A phenylalanine on a helix, with a leucine beside it and several acidic residues nearby, marks this binding site on the ribonuclease VapC from the Patescibacteria group.

Target sequence: MNGEGKRNAEVMIVDTDVLVQILRGRNETKSFLQSLNEDIKVSRLTVLEIIKGVRSKTELHKVKKQLNSLAGEVVEIDEEISFLASEIFERFYHSYGIGIIDSFIAATALLTDERLVTLNRKHFQFINGLTLVVPKS

The starting design is a helical minibinder of 78 residues: SVEAPARRIVDLFRDTFDEASLDRFFDLARRDLERIASGSATRRTDESANVLRLSAQLAGPEIARRYEEIRAEVERAR

Folding the sequences together gives this model.
Amino acid sequence: MNGEGKRNAEVMIVDTDVLVQILRGRNETKSFLQSLNEDIKVSRLTVLEIIKGVRSKTELHKVKKQLNSLAGEVVEIDEEISFLASEIFERFYHSYGIGIIDSFIAATALLTDERLVTLNRKHFQFINGLTLVVPKS
Amino acid sequence: SVEAPARRIVDLFRDTFDEASLDRFFDLARRDLERIASGSATRRTDESANVLRLSAQLAGPEIARRYEEIRAEVERAR
Repeated sequence: MNGEGKRNAEVMIVDTDVLVQILRGRNETKSFLQSLNEDIKVSRLTVLEIIKGVRSKTELHKVKKQLNSLAGEVVEIDEEISFLASEIFERFYHSYGIGIIDSFIAATALLTDERLVTLNRKHFQFINGLTLVVPKS
Repeated sequence: SVEAPARRIVDLFRDTFDEASLDRFFDLARRDLERIASGSATRRTDESANVLRLSAQLAGPEIARRYEEIRAEVERAR
């Protein structure tokens, strides 16, 4: 996707756990995302989490090609995301145990006004401004 | 549109920013405005900056006034 941004409601941030399912060959999850007919974005942190789980450079090249074909854009961490993620973490860590990476993913979705697709609704559901989509398996 | 995400951010935090958070917010706002004025901002940076800018305007008159002072300073320096 060219990242044009028209119809922002038609773009979504996809969380790490969802991408892992797709990379492991869960066709139902991939079909679900495709059926939404929306541009897919992923955080740079999600890319790094996936790379952390890869065991060889051969597999890394394969995974990077898969991610490039699946995601239309990788969203970099900028100062705005860093600022908002920090505020989210401070507000929710002691009350709900939000993780550092989840705080950044939530900040990314909030600043881009995009739905967050995740298998872990409980990790994000206490953030009232965040719209969550949970794929059906 | 940046109005919906800006309103959600204001609602989420509802007067919970302390002065240190506000200082960081306004430092960020100045850098964003300078990037835009110099032509170095990317499209993504513009969108995020617009969300935060509108959040400042929706957060109340004092925060909005402080934001507008920064904007005027950056404009004068062009």

Every structure and change in binding described here is computed; none is measured.

At the outset, binder helix 1 and the following loop meet target Leu84, Arg91, Phe92 and Asp113. Helix 2 covers the target's phenylalanine, Phe83, while helix 3 reaches target Asp78, Glu80 and Leu111. Each round mutates the template, the best binder so far.

Round 1, R14P/D32V, ranks worse. Binder Arg14 has no steady target contact, and Asp32 sits near the like-charged target Glu80. Valine should ease that repulsion, yet the variant cannot be placed reliably, and the old contacts do not explain why.

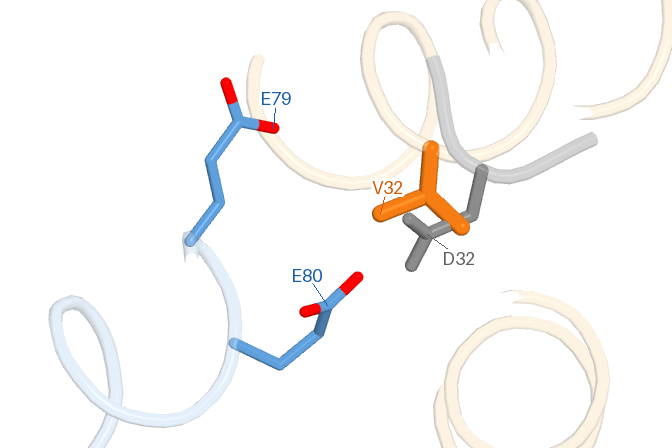
D32V is shown by target Glu79 and Glu80, with the old side chain gray, the new one orange and target residues blue. Throughout, dashed lines are the polar contacts of just the one model drawn; the text follows the consensus of the predictions, so the two can differ.

In round 2, L12V/R24E, predicted binding is greatly reduced, and no clear pose emerges. Binder Leu12 originally rests against target Phe92 and Ile127, and Arg24 pairs with target Glu87. Valine has less reach and glutamate would turn attraction into repulsion, so either may contribute.

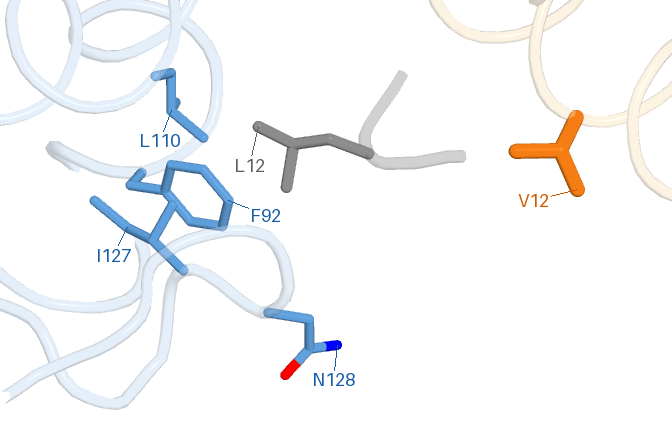
L12V is overlaid on the template pose near target Phe92, Leu110 and Ile127.

Round 3 tries L28N/R44W, with a negative predicted effect. Binder Leu28, which lies against target Glu79, Glu80 and Phe83, becomes polar, and tryptophan cannot reproduce Arg44's salt bridge to target Asp78. Both are plausible costs, though the new pose is uncertain.

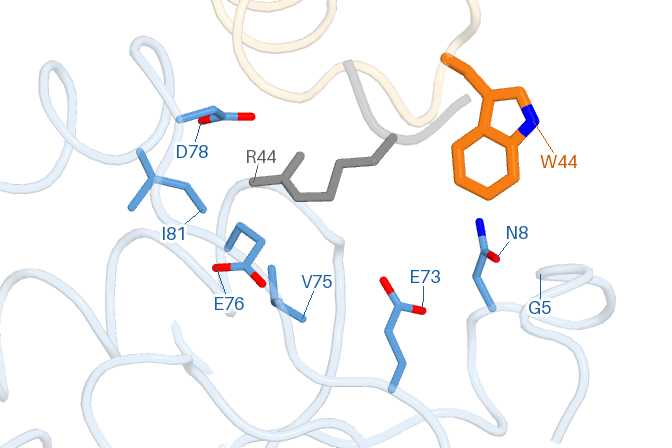
R44W is overlaid on the template pose near target Glu76, Asp78 and Ile81.

P5D/R44Y, in round 4, ranks far worse and yields no dependable complex. The bridge to target Asp78 is again given up, and a carboxylate replaces the proline touching target Asp113, probably adding repulsion.

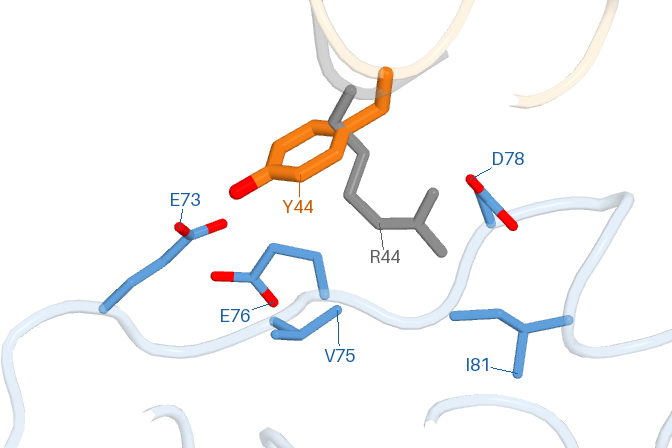
R44Y is superimposed on the template by target Glu76, Asp78 and Ile81.

With L12I/E47I, round 5 is predicted to bind much more tightly and becomes the template. Binder Ile12 lies against target Leu84, Glu87 and Ile88, whereas leucine meets Phe92 and Ile127. Binder Glu47 has no steady partner, but Ile47 reaches target Leu111. Exchanging an acid for a hydrophobic contact should suit this acidic surface, although the two mutations cannot be credited separately. Binder Asp15 and Arg43 also gain salt bridges to target Arg91 and Asp113, respectively.

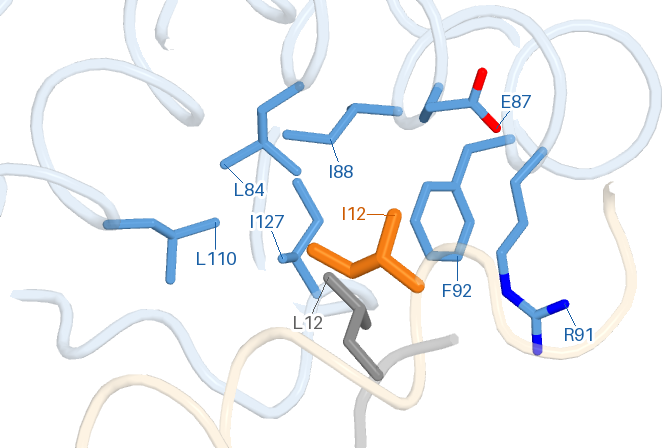
L12I is shown among target Leu84, Glu87, Ile88, Phe92 and Ile127.

Round 6, F13L/S21Y, is predicted to diminish binding sharply. Binder Phe13 contacts target Leu84 and Glu87, while Ser21 only grazes target Phe83 and Glu87. The pair removes one aromatic ring and adds another, but without a trustworthy pose the loss remains unexplained.

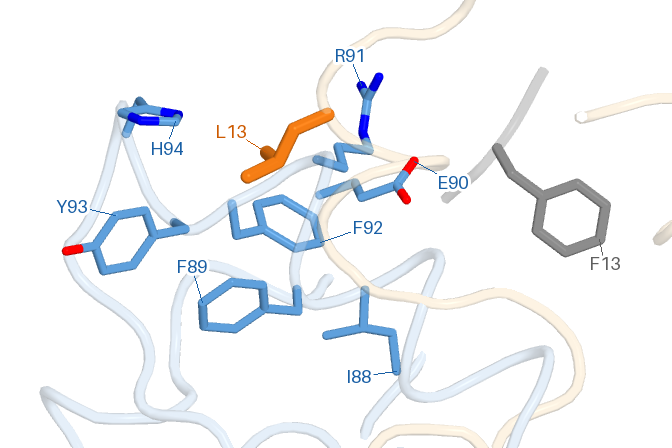
F13L is overlaid on the template pose near target Ile88, Arg91 and Phe92.

S21Y/T45S/S48L ranks worse in round 7. Binder Leu48 keeps serine's contact with target Glu80 and adds Phe83, Ser45 engages that glutamate more fully than threonine does, and Tyr21 merely brushes target Glu87. Binder Ile12 shifts toward target Leu110 and Ile127. These contacts offer no clear cause for the decline.

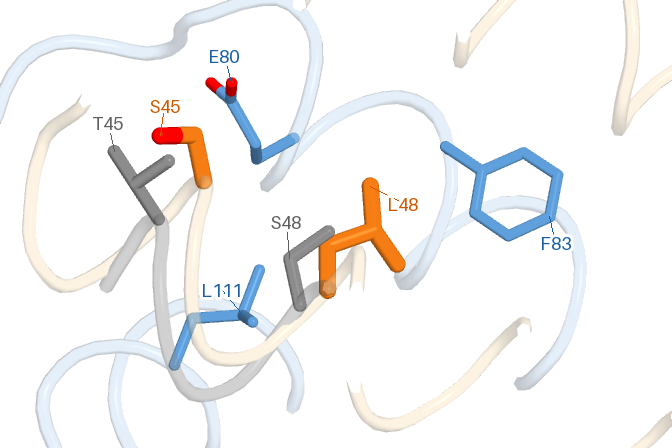
S48L and T45S are shown with target Glu80, Phe83 and Leu111.

Round 8 brings F13L/R43K, and predicted binding is improved, so both are carried forward. Binder Leu13 retains the contacts with target Leu84 and Glu87, adding Ile88 and a backbone hydrogen bond to Arg91. Lys43 preserves the bridge to target Asp113, and binder Ile12 moves over to target Leu110, Ile127 and Gly129. Leucine may fit the helix surface better than a rigid ring, but round 6 suggests that any benefit depends on the accompanying mutations.

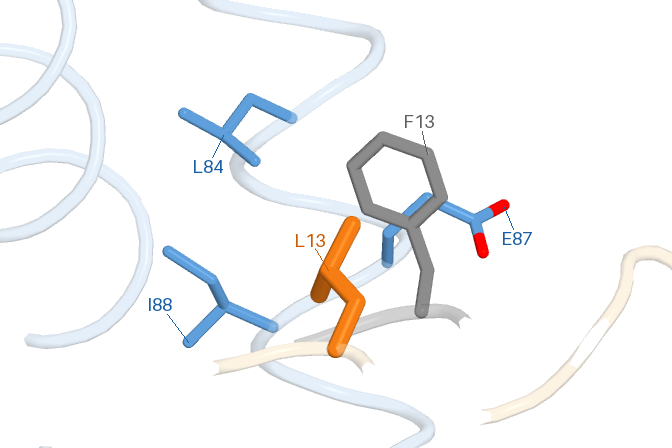
F13L is shown against target Leu84, Glu87 and Ile88.

The predicted effect of I12E/D32Y/R44M in round 9 is strongly negative, with the pose unresolved. Glutamate would bring charge into Ile12's largely hydrophobic surroundings, and tyrosine adds bulk by target Glu80. Methionine could mimic Arg44's packing against target Ile81 and Leu111, but not its bonds to Asp78 and the Glu76 backbone.

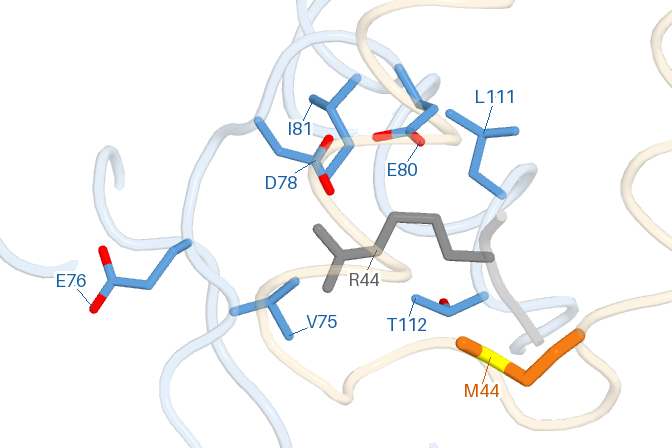
R44M is overlaid on the template pose among target Glu76, Asp78, Ile81 and Leu111.

Round 10, I9M/D32V/S48H, is predicted to bind far more weakly. In the template, binder Ile9 sits against target Leu84 and Leu110, while Asp32 and Ser48 touch target Glu80. The longer methionine or bulkier histidine might fit poorly, but there is no reliable structure to check.

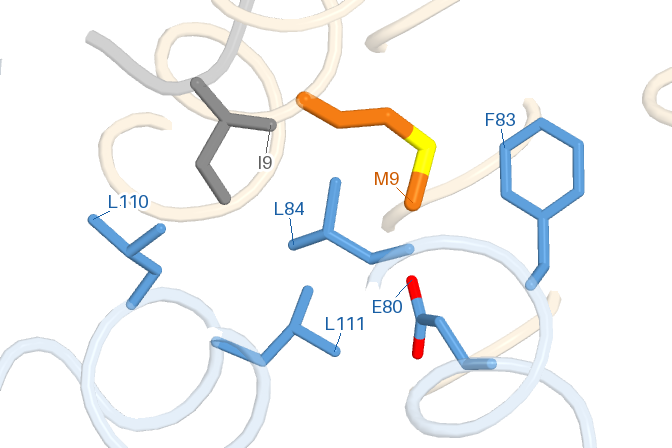
I9M is shown near target Phe83, Leu84 and Leu110.

I12L/K43R/I47S ranks far worse in round 11 and has no settled pose. Binder positions 12 and 43 revert to their starting residues, and a small polar serine replaces the isoleucine covering target Leu111. This is consistent with one or both isoleucines from round 5 mattering.

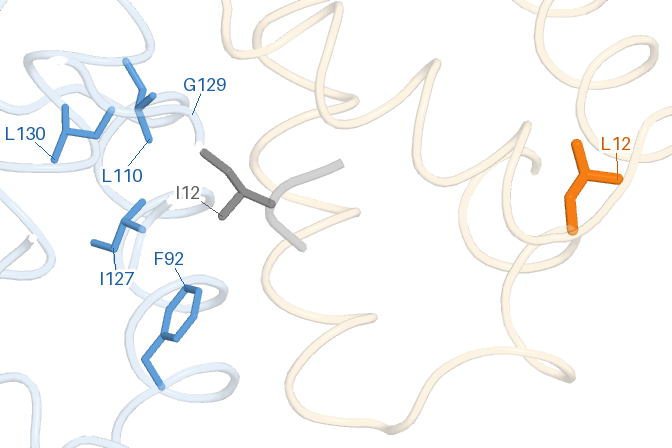
I12L is superimposed on the template by target Phe92, Leu110 and Ile127.

For D32V/R65E in round 12, predicted binding is much reduced and the placement is uncertain. Binder Asp32 touches target Glu80 despite their like charges, while Arg65, on helix 4, has no steady target contact. Valine's low helix propensity or the binder's more negative charge could be responsible.

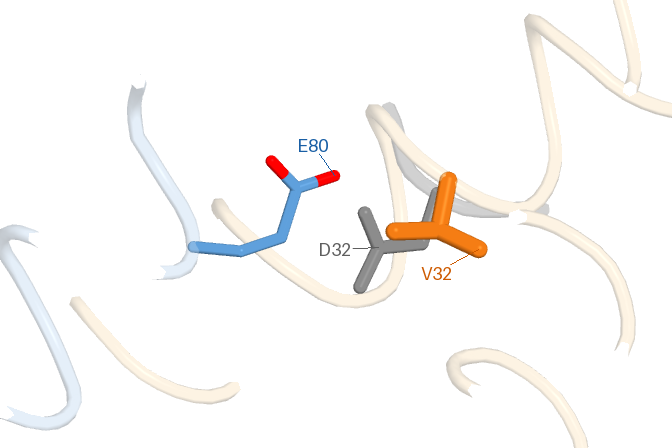
D32V is overlaid on the template pose beside target Glu80.

Round 13, L13Q/F17Y/R44A, has a large negative predicted effect and gives no convincing pose. Glutamine makes the contact with target Leu84 and Ile88 polar, tyrosine adds a hydroxyl near target Phe83 and Glu87, and alanine removes nearly all of binder Arg44's side chain. Any of these could contribute.

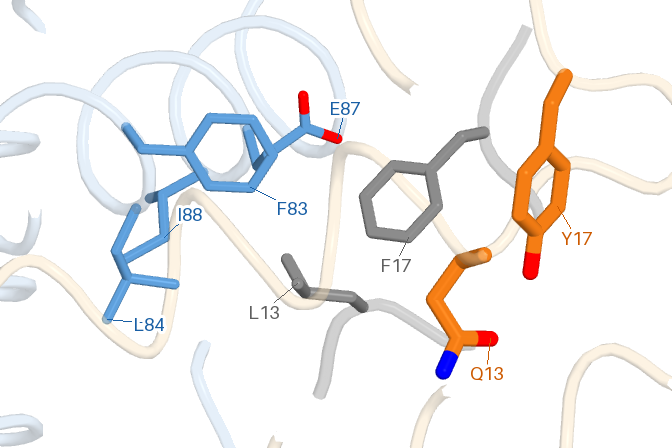
L13Q and F17Y are overlaid on the template pose by target Phe83, Leu84, Glu87 and Ile88.

In round 14, L13E/R14Q/R44H ranks far worse, with no well-defined complex. Glutamine removes a positive charge near target Arg91, but any relief is probably outweighed by placing an acid near target Glu87 and offering Asp78 only a short, mostly neutral histidine.

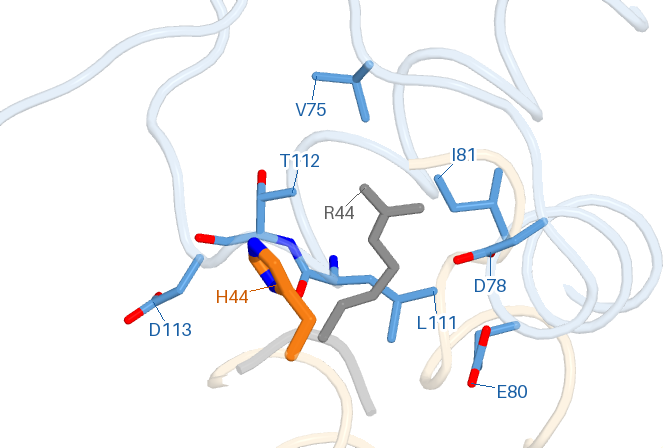
R44H is superimposed on the template among target Asp78, Ile81 and Leu111.

R14P/S21Y/S48L is predicted to boost binding in round 15 and becomes the template. Binder Tyr21 lies against target Phe83 and Glu87, where serine makes little contact, and Leu48 extends from target Glu80 to Phe83 and Leu111. Pro14 removes the like charge near target Arg91, and binder Ile12 returns to target Leu84, Glu87 and Ile88. Fuller coverage of Phe83 may help, but context seems to matter: the poorer round 7 variant shares Tyr21 and Leu48, differing at binder positions 13, 14, 43 and 45.

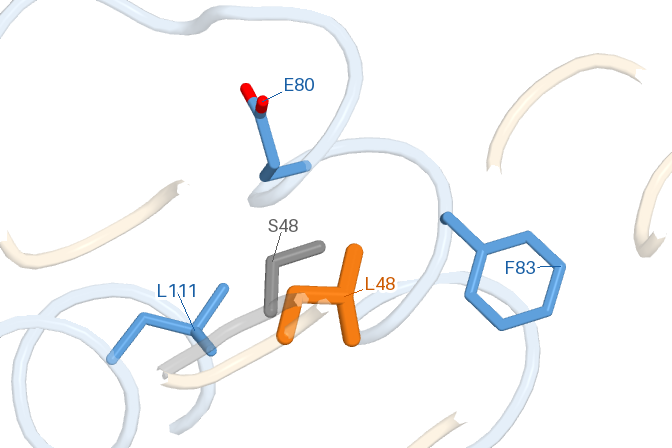
S48L is shown with target Glu80, Phe83 and Leu111.

Round 16, R24K/R44K, is predicted to bind much more weakly and cannot be positioned with confidence. The binder's two arginines pair with target Glu87 and Asp78, and lysine keeps their charge. Arginine's reach and hydrogen-bonding geometry therefore seem important at one or both positions.

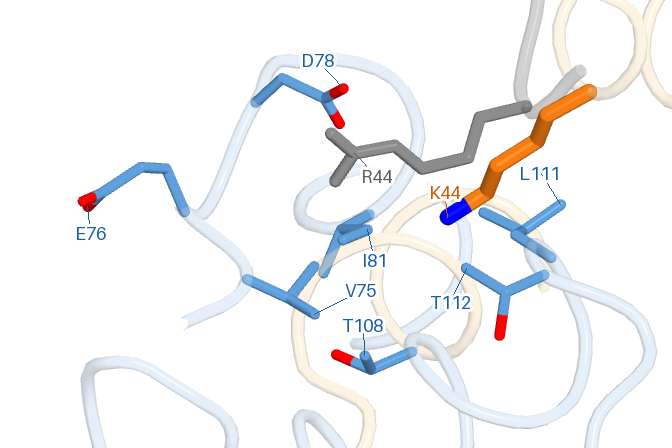
R44K is overlaid on the template pose near target Glu76, Asp78 and Thr112.

L13A/L48Y greatly reduces predicted binding in round 17. The pose shifts: binder Ala13 meets target Glu90 instead of Phe83, and Tyr48 keeps target Phe83 but loses Glu80 and Leu111. Binder Arg24 also loses its bridge to target Glu87. Shrinking one leucine while enlarging the other apparently upsets the fit.

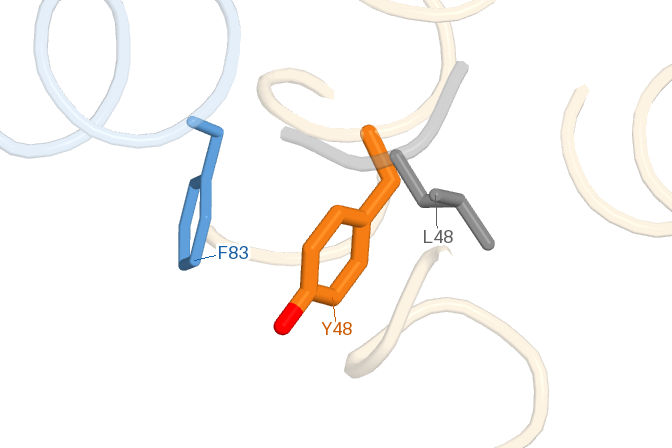
L48Y is shown by target Phe83, with the old binder laid onto the new pose.

Round 18, I12V/Y21K/R35Y, ranks far worse, and its pose is unreliable. Valine trims the side chain facing target Leu84 and Ile88, lysine replaces the ring beside target Phe83, and tyrosine forfeits salt bridges to target Glu79 and Glu80. Each is a possible cause.

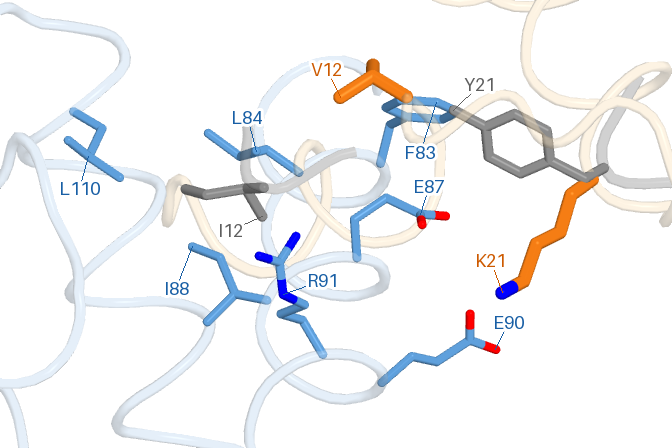
I12V and Y21K are overlaid on the template pose near target Phe83, Leu84, Glu87 and Ile88.

The best design comes from round 15, carries L12I/F13L/R14P/S21Y/R43K/E47I/S48L and ranks far better than the start: SVEAPARRIVDILPDTFDEAYLDRFFDLARRDLERIASGSATKRTDILANVLRLSAQLAGPEIARRYEEIRAEVERAR

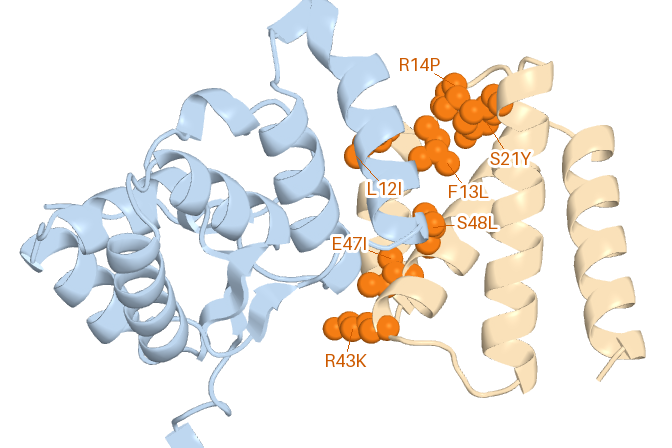
The final complex shows the target in pale blue and the binder in pale orange, with side chains that differ from the start as orange spheres.

For this target, the predictions favor a hydrophobic center bordered by arginines. In the confidently modelled final interface, binder Leu13, Tyr21, Leu28, Leu48 and Leu52 surround target Phe83. Binder Ile9 and Ile12 cover target Leu84, while Ile47 and Leu48 cover target Leu111. Around them, binder Arg8 pairs with target Asp113, Arg24 with Glu87, Arg31 and Arg35 with Glu79, and Arg44 with Asp78.

Because the mutations come in groups, advice on single positions is inferred. The predictions favor keeping binder Arg44, since every variant lacking it ranks worse, even with lysine. The same holds for variants replacing binder Asp32, despite its apparent charge clash. They favor isoleucine at binder positions 12 and 47 and, in this context, leucine at 13 and 48, and they argue against making these side chains polar, shortening them or adding acids opposite the target's carboxylates.